# Designing a minibinder against Rhodovulum MutT

A leucine on a strand of the target, enclosed by side chains from two binder helices, was the most distinctive residue of this site. The target was the DNA mismatch repair protein MutT from Rhodovulum, and the binder was a three-helix protein of 81 residues. All structures and binding effects described here were computed, and none was measured.

Target sequence: MRDEPFGGAKLALLTGRGLVSILRDDVPRIAWPGHWDFAGGAREGRESPSACVLRETREELGLELDPGRLIWRRTYLNSNGRPVWFFVARIGAAEIARIRFGDEGQGWAVMPVADYLAHPKGIGQIKERLADYLAVQPGA

Starting binder sequence: MSLAERAEQAIFDPKGAKSLEEVEALLAYLAKQLARVEQALRELKETGTEEEREAYRQAKASIERRVERMRKVKERLEAAQ

Folding the sequences together gives this model.
């Protein structure tokens, strides 16, 4: 336990048209089957939180993002009692056009932020964390 | 998705808690998570890195904000009864 300072990380990729979301496989043995998720996953090796989320984003969406693109971060506790990180980054149309979806999940979409927050297949913990960001951003 | 997973999602969706019973279940869950993070911080005081302690302090703060938000929801639901 002492060698795992965090359990994982997720990334809210905000765009001019909404956010990038990944549709999870709809199979009964996984958590949140058929739900809209964000890029992210469990820590591997001794990577930092930002290295973790950027690796997952590359693996799941084919996007290579510089760590300086991470404009906000906050820590939460997962159900196992481990810290998990939630990051926010903004991307533009050129980066969206370069997305290459990986092998995990049913696909991806750009979805208006309000639609995600209201979506019956959005993940509740992600909605809450996204709402935390929205509440503190300038002009909110 | 199993029944248990659906109940868990309803508890954790910011707009999914629709009754006093659901809010109280969420508050009970958050109290357990707060106790776990406080215990982790006690253990890390002597053996942890500053990175580990900072991660748990931030997680604690996030739990506390959610508790405060849910207490306000509870008060509103109680006033509506």
């Amino acid at each position: 336990m002492r060698d795992e300072p965090f359990g994982g990380a997720k990334l809210a990729l905000l765009t001019g048209r909404g956010l990038v979301s990944i549709l999870r496989d709809d199979v009964p043995r996984i958590a949140w089957p058929g739900h809209w998720d964000f890029a992210g996953g469990a820590r591997e090796g001794r990577e930092s939180p930002s290295a973790c989320v950027l690796r997952e984003t590359r693996e799941e969406l084919g996007l290579e993002l510089d760590p300086g693109r991470l404009i906000w971060r906050r820590t939460y506790l997962n159900s196992n009692g481990r810290p998990v990180w939630f990051f926010v980054a903004r991307i533009g149309a050129a980066e969206i056009a370069r997305i290459r979806f990986g092998d995990e999940g049913q696909g991806w979409a750009v979805m208006p932020v309000a639609d995600y927050l209201a979506h019956p297949k959005g993940i509740g913990q992600i909605k809450e964390r996204l709402a935390d960001y929205l509440a503190v951003q300038p002009g909110a | 998705m199993s029944l248990a997973e659906r109940a868990e999602q309803a508890i954790f969706d910011p707009k999914g808690a629709k009754s006093l019973e659901e809010v109280e279940a969420l508050l009970a869950y958050l109290a357990k998570q707060l106790a776990r993070v406080e215990q982790a911080l006690r253990e890390l005081k002597e053996t942890g890195t500053e990175e580990e302690r900072e991660a748990y302090r931030q997680a604690k703060a996030s739990i506390e904000r959610r508790v405060e938000r849910m207490r306000k929801v509870k008060e509103r639901l109680e006033a509506a009864q």

That leucine, target Leu77, met binder Gln33 and Val37 from helix 2 and Tyr56, Ala59 and Ile63 from helix 3. Each round made one or two substitutions in the running best, initially the starting design.

## Helix 1, its loop and the strand contacts

Round 1 put phenylalanine in place of binder Gln9, a helix 1 residue that rested on target Trp32 and hydrogen-bonded to the backbone of Gly122. The modelled interaction got weaker, and the substitution was dropped. No reliable pose emerged, but phenylalanine's inability to make that hydrogen bond was a plausible cause.

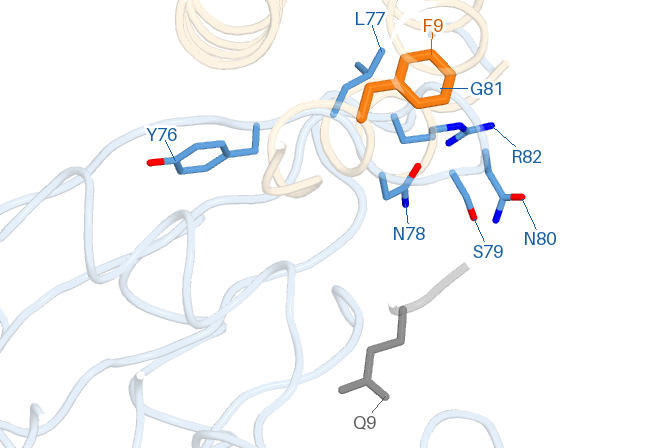
Phenylalanine (orange) in place of binder Gln9 (gray), with target residues Tyr76 to Arg82 in blue. These views use one predicted model apiece and draw its polar contacts as dashes; some don't hold up in repeat predictions, and the text doesn't count them.

Round 2 combined tyrosine in place of binder Pro14 with histidine in place of Gln33. The loop proline had touched target Lys127, while the glutamine had met target Leu77 and hydrogen-bonded to the backbone of Asn78. This variant was predicted to bind more weakly and was set aside. Its placement was uncertain, and neither substitution could be blamed separately.

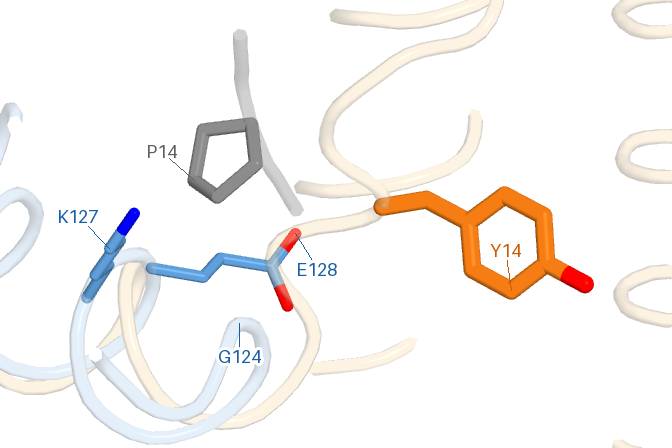
Tyrosine in place of binder Pro14, with target Gly124, Lys127 and Glu128.

In round 3, arginine went in place of binder Phe12, which lay in helix 1 against target Gln125. The change was predicted to be harmful, so phenylalanine stayed. Losing the ring's packing may have mattered, though there was no dependable structure to check.

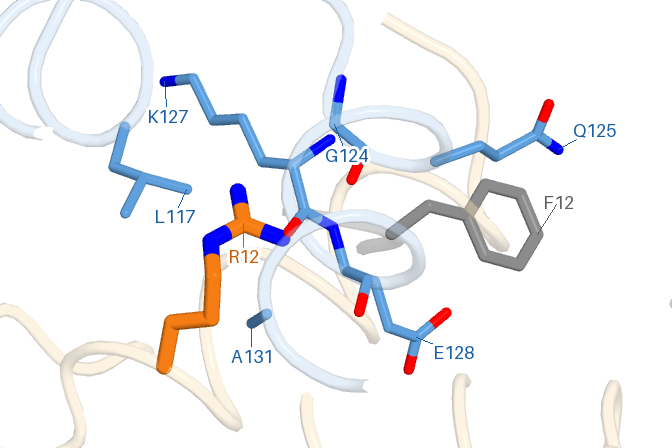
Arginine in place of binder Phe12, with target residues including Gly124, Gln125 and Glu128.

Round 4 tried threonine in place of binder Ser62, a helix 3 residue that hydrogen-bonded to the backbone of target Thr75 and touched Tyr76. Predicted binding weakened, and serine remained. The variant could not be placed with confidence, leaving the cost of the added methyl group unexplained.

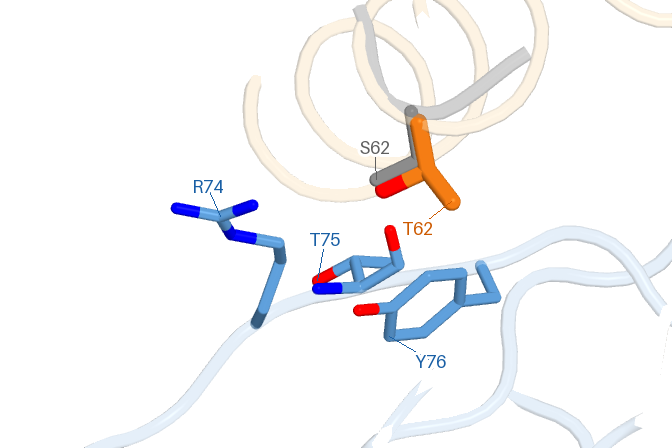
Threonine in place of binder Ser62, with target Arg74, Thr75 and Tyr76.

Round 5 put isoleucine in place of binder Pro14, the loop residue beside target Lys127. The modelled interaction got weaker, and the starting design remained the running best. No clear pose was obtained; proline restricts the backbone and may have helped shape the loop.

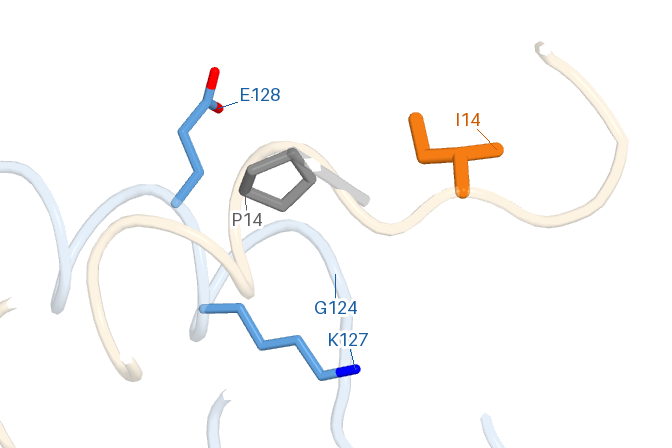
Isoleucine in place of binder Pro14, with target Gly124, Lys127 and Glu128.

## The charged end of helix 3

Round 6 placed glutamate in place of binder Arg65, which lay against the similarly charged target Arg74. The design was predicted to bind far more tightly and became the running best. Glu65 formed a salt bridge with target Arg74. Turning repulsion into attraction probably explained the gain, apparently outweighing the new side chain's proximity to the negative target Asp132.

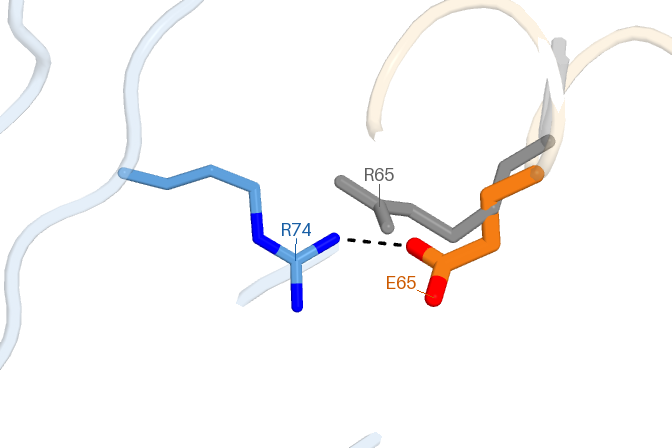
Glutamate in place of binder Arg65, with target Arg74.

## The helix 1 edge and the middle of helix 3

Round 7 tested arginine in place of binder Phe12 in this new background, where the ring contacted target Gly124, Gln125 and Glu128. The modelled interaction got much weaker, and the variant was discarded. It had no trustworthy pose, but the result suggested that the ring's fit against the target helix was valuable in this design.

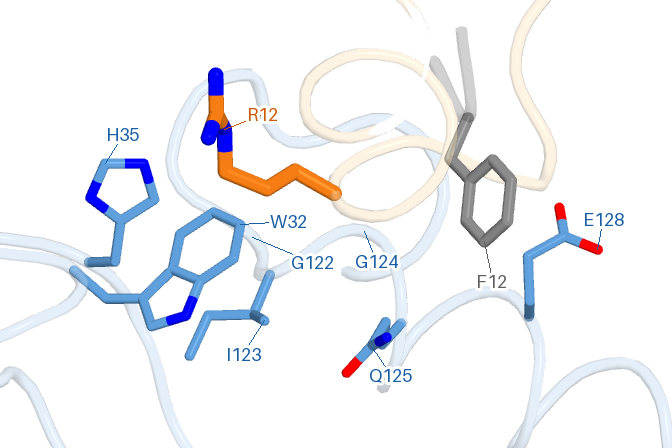
Arginine in place of binder Phe12, with target residues including Trp32, Gln125 and Glu128.

Round 8 paired glutamine in place of binder Ala4 with arginine in place of Phe12. The alanine, in helix 1, had no consistent target contact, while the phenylalanine lay on target Gly124, Gln125 and Glu128. Together they were predicted to be very harmful, and neither was kept. The pose was again unresolved, with no sign that glutamine compensated for the lost ring.

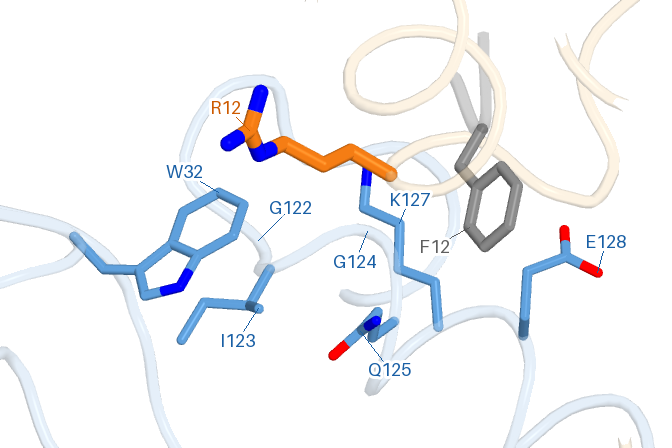
Arginine in place of binder Phe12, with target residues including Trp32, Gly124 and Lys127.

Round 9 brought leucine in place of binder Lys15 and threonine in place of Ser62. The loop lysine had only grazed target Ala118; the serine had bonded to the backbone of target Thr75 and touched Tyr76. The modelled interaction got stronger, and both substitutions entered the running best. Leu15 settled against target Leu117 and Ala118, a suitably nonpolar patch. Thr62 preserved serine's contacts and added a hydrogen bond to target Arg74. Threonine's poor showing in round 4 hinted that leucine supplied the gain, but the background had changed, so the credit could not be assigned.

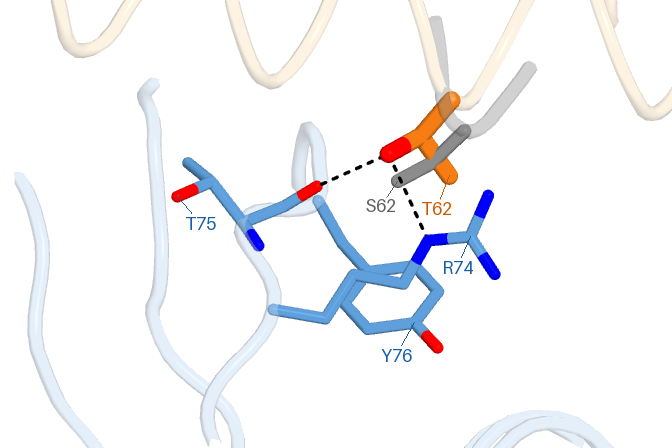
Threonine in place of binder Ser62, with target Arg74, Thr75 and Tyr76.

In round 10, leucine went in place of binder Ala59, where helix 3 lay against target Tyr76 and Leu77. The variant was predicted to bind much more weakly and was dropped. Leu59 still touched both residues, and the binder backbone at positions 55 and 59 gained hydrogen bonds to target Thr75. However, the binder shifted: its Met1 and Gln9 left target Trp32, and Gln9 lost its bond to target Gly122. The larger side chain probably could not fit without displacing distant parts of the interface.

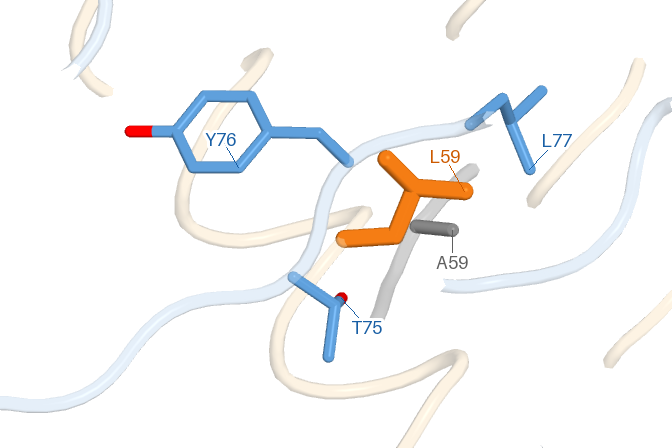
Leucine in place of binder Ala59, with target Thr75, Tyr76 and Leu77.

Round 11 combined leucine in place of binder Ala59, beside target Tyr76 and Leu77, with tyrosine in place of binder Glu65, the salt-bridge partner of target Arg74. Predicted binding fell sharply, leaving the running best unchanged. No reliable pose was available. Crowding at position 59 and loss of the negative charge could both have contributed.

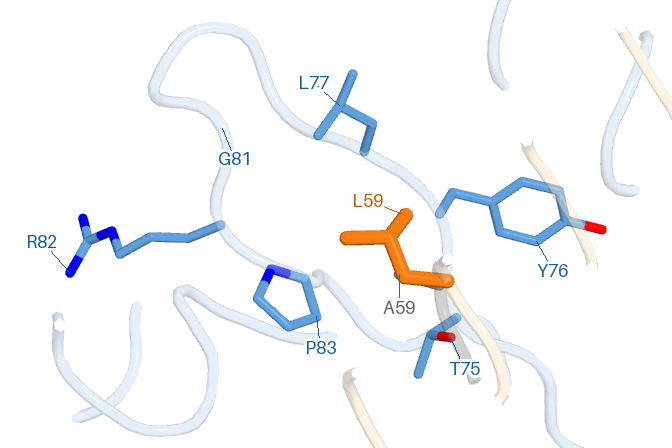
Leucine in place of binder Ala59, with target Thr75 to Leu77 and Gly81 to Pro83.

## Helix 1 and the adjoining loop

Round 12 put arginine in place of binder Phe12, now alongside Leu15, Thr62 and Glu65. The ring had still been resting on target Gly124, Gln125 and Glu128. Here the substitution was predicted to be helpful, and it was carried forward.

The binder moved, and Arg12 lay against target Trp32, where a positive side chain could interact favorably with the aromatic ring. Binder Met1 and Gln9 gave up that tryptophan, and Gln9 lost its bond to target Gly122. Meanwhile binder Pro14 reached target Gly124, and binder Leu15 reached target Lys127 and Glu128. Since this variant differed from that of round 7 only by Leu15 and Thr62, one or both probably supported an arrangement in which arginine was useful.

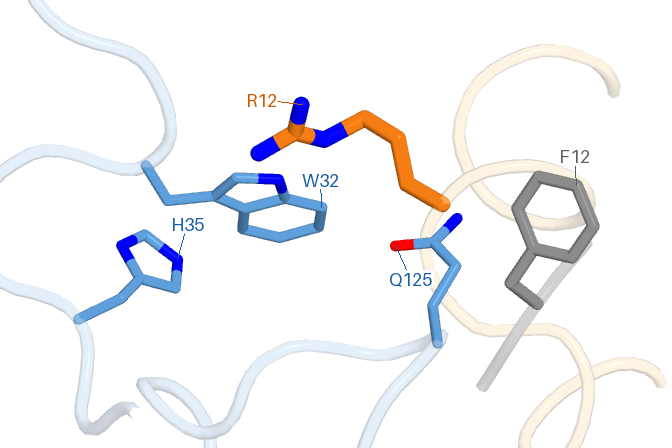
Arginine in place of binder Phe12, with target Trp32, His35 and Gln125.

Round 13 tried lysine in place of binder Arg12, which touched target Trp32, and arginine in place of binder Leu15, which touched target Lys127, Glu128 and Ala131. The modelled interaction got far weaker, and both were rejected. Lys12 made a backbone hydrogen bond to target Lys127 instead of contacting the tryptophan. Arg15 merely brushed target Leu117, and binder Pro14 left target Gly124. Lost packing along this edge was the likely cause, though each substitution's share was unknown.

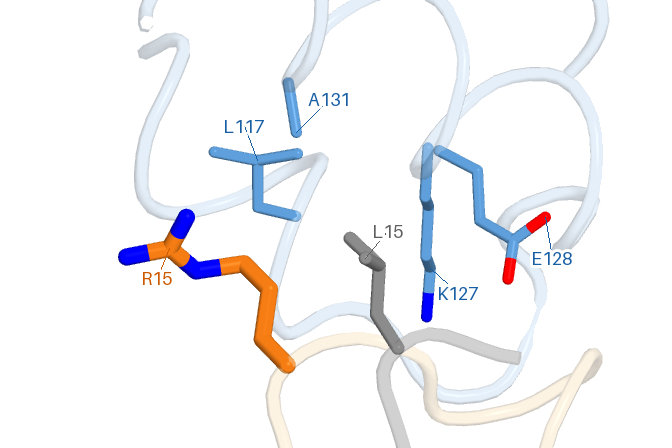
Arginine in place of binder Leu15, with target Leu117, Lys127, Glu128 and Ala131.

## Along helix 2

Round 14 introduced tryptophan in place of binder Leu44, which leaned on target Arg2. This design was predicted to bind much more weakly, so leucine stayed. The bulky ring may have been hard to accommodate, but the pose was too uncertain to tell.

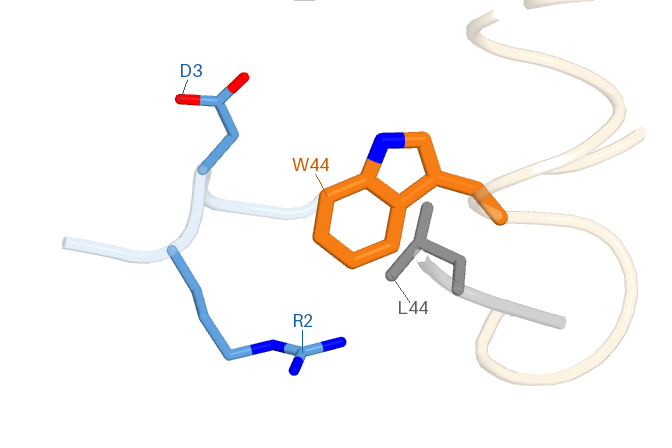
Tryptophan in place of binder Leu44, with target Arg2 and Asp3.

In round 15, asparagine went in place of binder Tyr29, which made only glancing contact with target Ser79. The substitution was predicted to be very harmful and was not kept. Asn29 had no lasting target contact, and the binder shifted. Its Tyr56 gained a hydrogen bond to the backbone of target Gly81, and its Ala59 and Arg66 gained packing against target Thr75 and Asp132. At the same time, binder Arg12, Pro14 and Leu15 lost target Trp32, Gly124 and Glu128, respectively. Tyrosine's own light contact did not explain so large an effect; it may have supported the binder's shape.

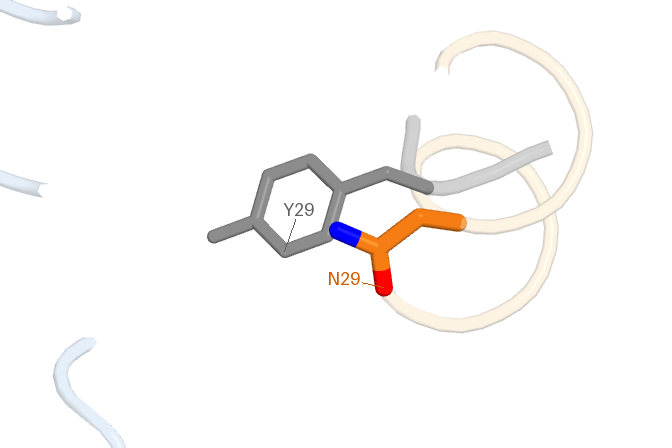
Asparagine in place of binder Tyr29, with no target residue near enough to be drawn.

## Helix 3 and the loops

Round 16 put proline in place of binder Arg66, a helix 3 residue that lay against target Glu128 and formed salt bridges with it and Asp132. The modelled interaction got much weaker, and arginine was retained. No dependable pose emerged. Proline removes the charge and tends to break helices, and either effect could have been responsible.

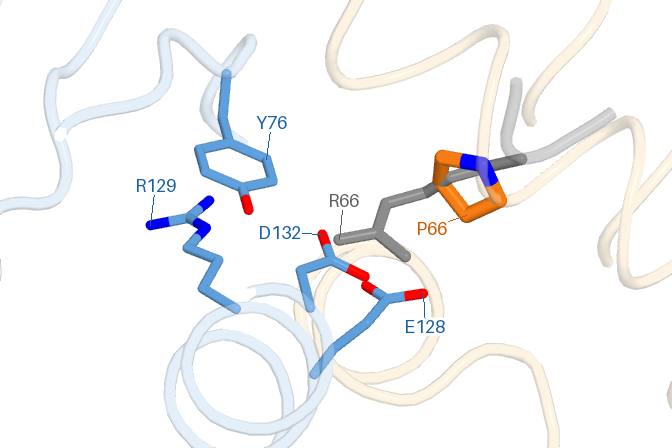
Proline in place of binder Arg66, with target Tyr76, Glu128, Arg129 and Asp132.

Round 17 changed both binder loops, with phenylalanine in place of Leu15 and tryptophan in place of Thr47. The leucine had contacted target Lys127, Glu128 and Ala131, and the threonine had hydrogen-bonded to target Arg2. Far weaker binding was predicted, and the pair was discarded. Phe15 lay on target Leu117 and Ala131, while Trp47 only skimmed target Arg2. Binder Ile11 gained contact with target Glu128, but binder Arg12 and Pro14 lost target Trp32 and Gly124. The missing hydrogen bond and the rearranged edge were both plausible causes.

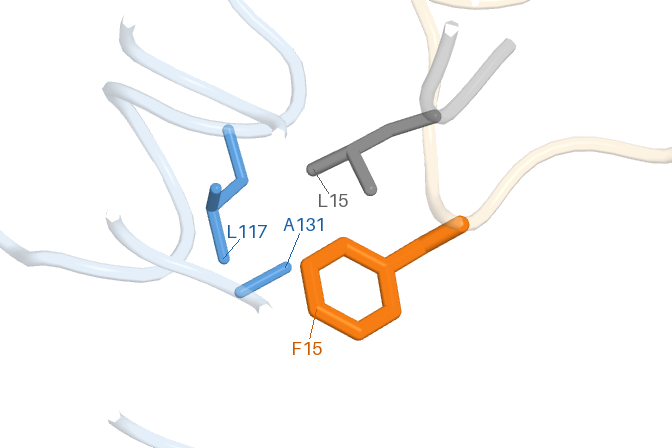
Phenylalanine in place of binder Leu15, with target Leu117 and Ala131.

## The whole interface

The overall best design came from round 12 and was predicted to bind far more tightly than the start, with a confidently modelled interface. It carried arginine in place of Phe12, leucine in place of Lys15, threonine in place of Ser62 and glutamate in place of Arg65.

Final binder sequence: MSLAERAEQAIRDPLGAKSLEEVEALLAYLAKQLARVEQALRELKETGTEEEREAYRQAKATIEERVERMRKVKERLEAAQ

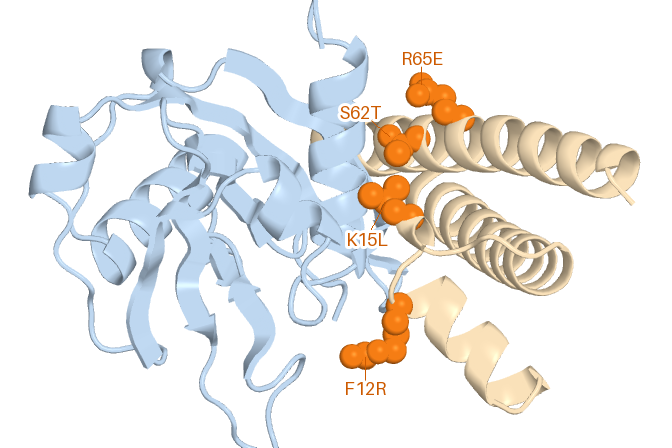
The final complex, with the target pale blue, the binder pale orange and the side chains that differ from the start as orange spheres.

The predictions favored complementary charges along binder helix 3: a negative side chain at position 65 facing target Arg74, and arginines at 66 and 69 facing the acidic patch of target Glu128 and Asp132. Around target Leu77, they favored a small alanine at binder position 59, among Val37, Tyr56 and Ile63. Binder Gln33, Arg36 and Thr62 supplied hydrogen bonds to the target backbone. Of these positions, 36, 37, 56, 63 and 69 were never varied, so their roles rested on modelled contacts alone.

At the edge, the predictions favored proline at binder position 14, leucine at 15 against the target helix, and arginine at 12 against target Trp32, though arginine helped only once Leu15 and Thr62 were present. They disfavored extra bulk at binder positions 44 and 59, proline at 66, a positive charge at 65, and asparagine in place of Tyr29, even though that tyrosine scarcely reached the target.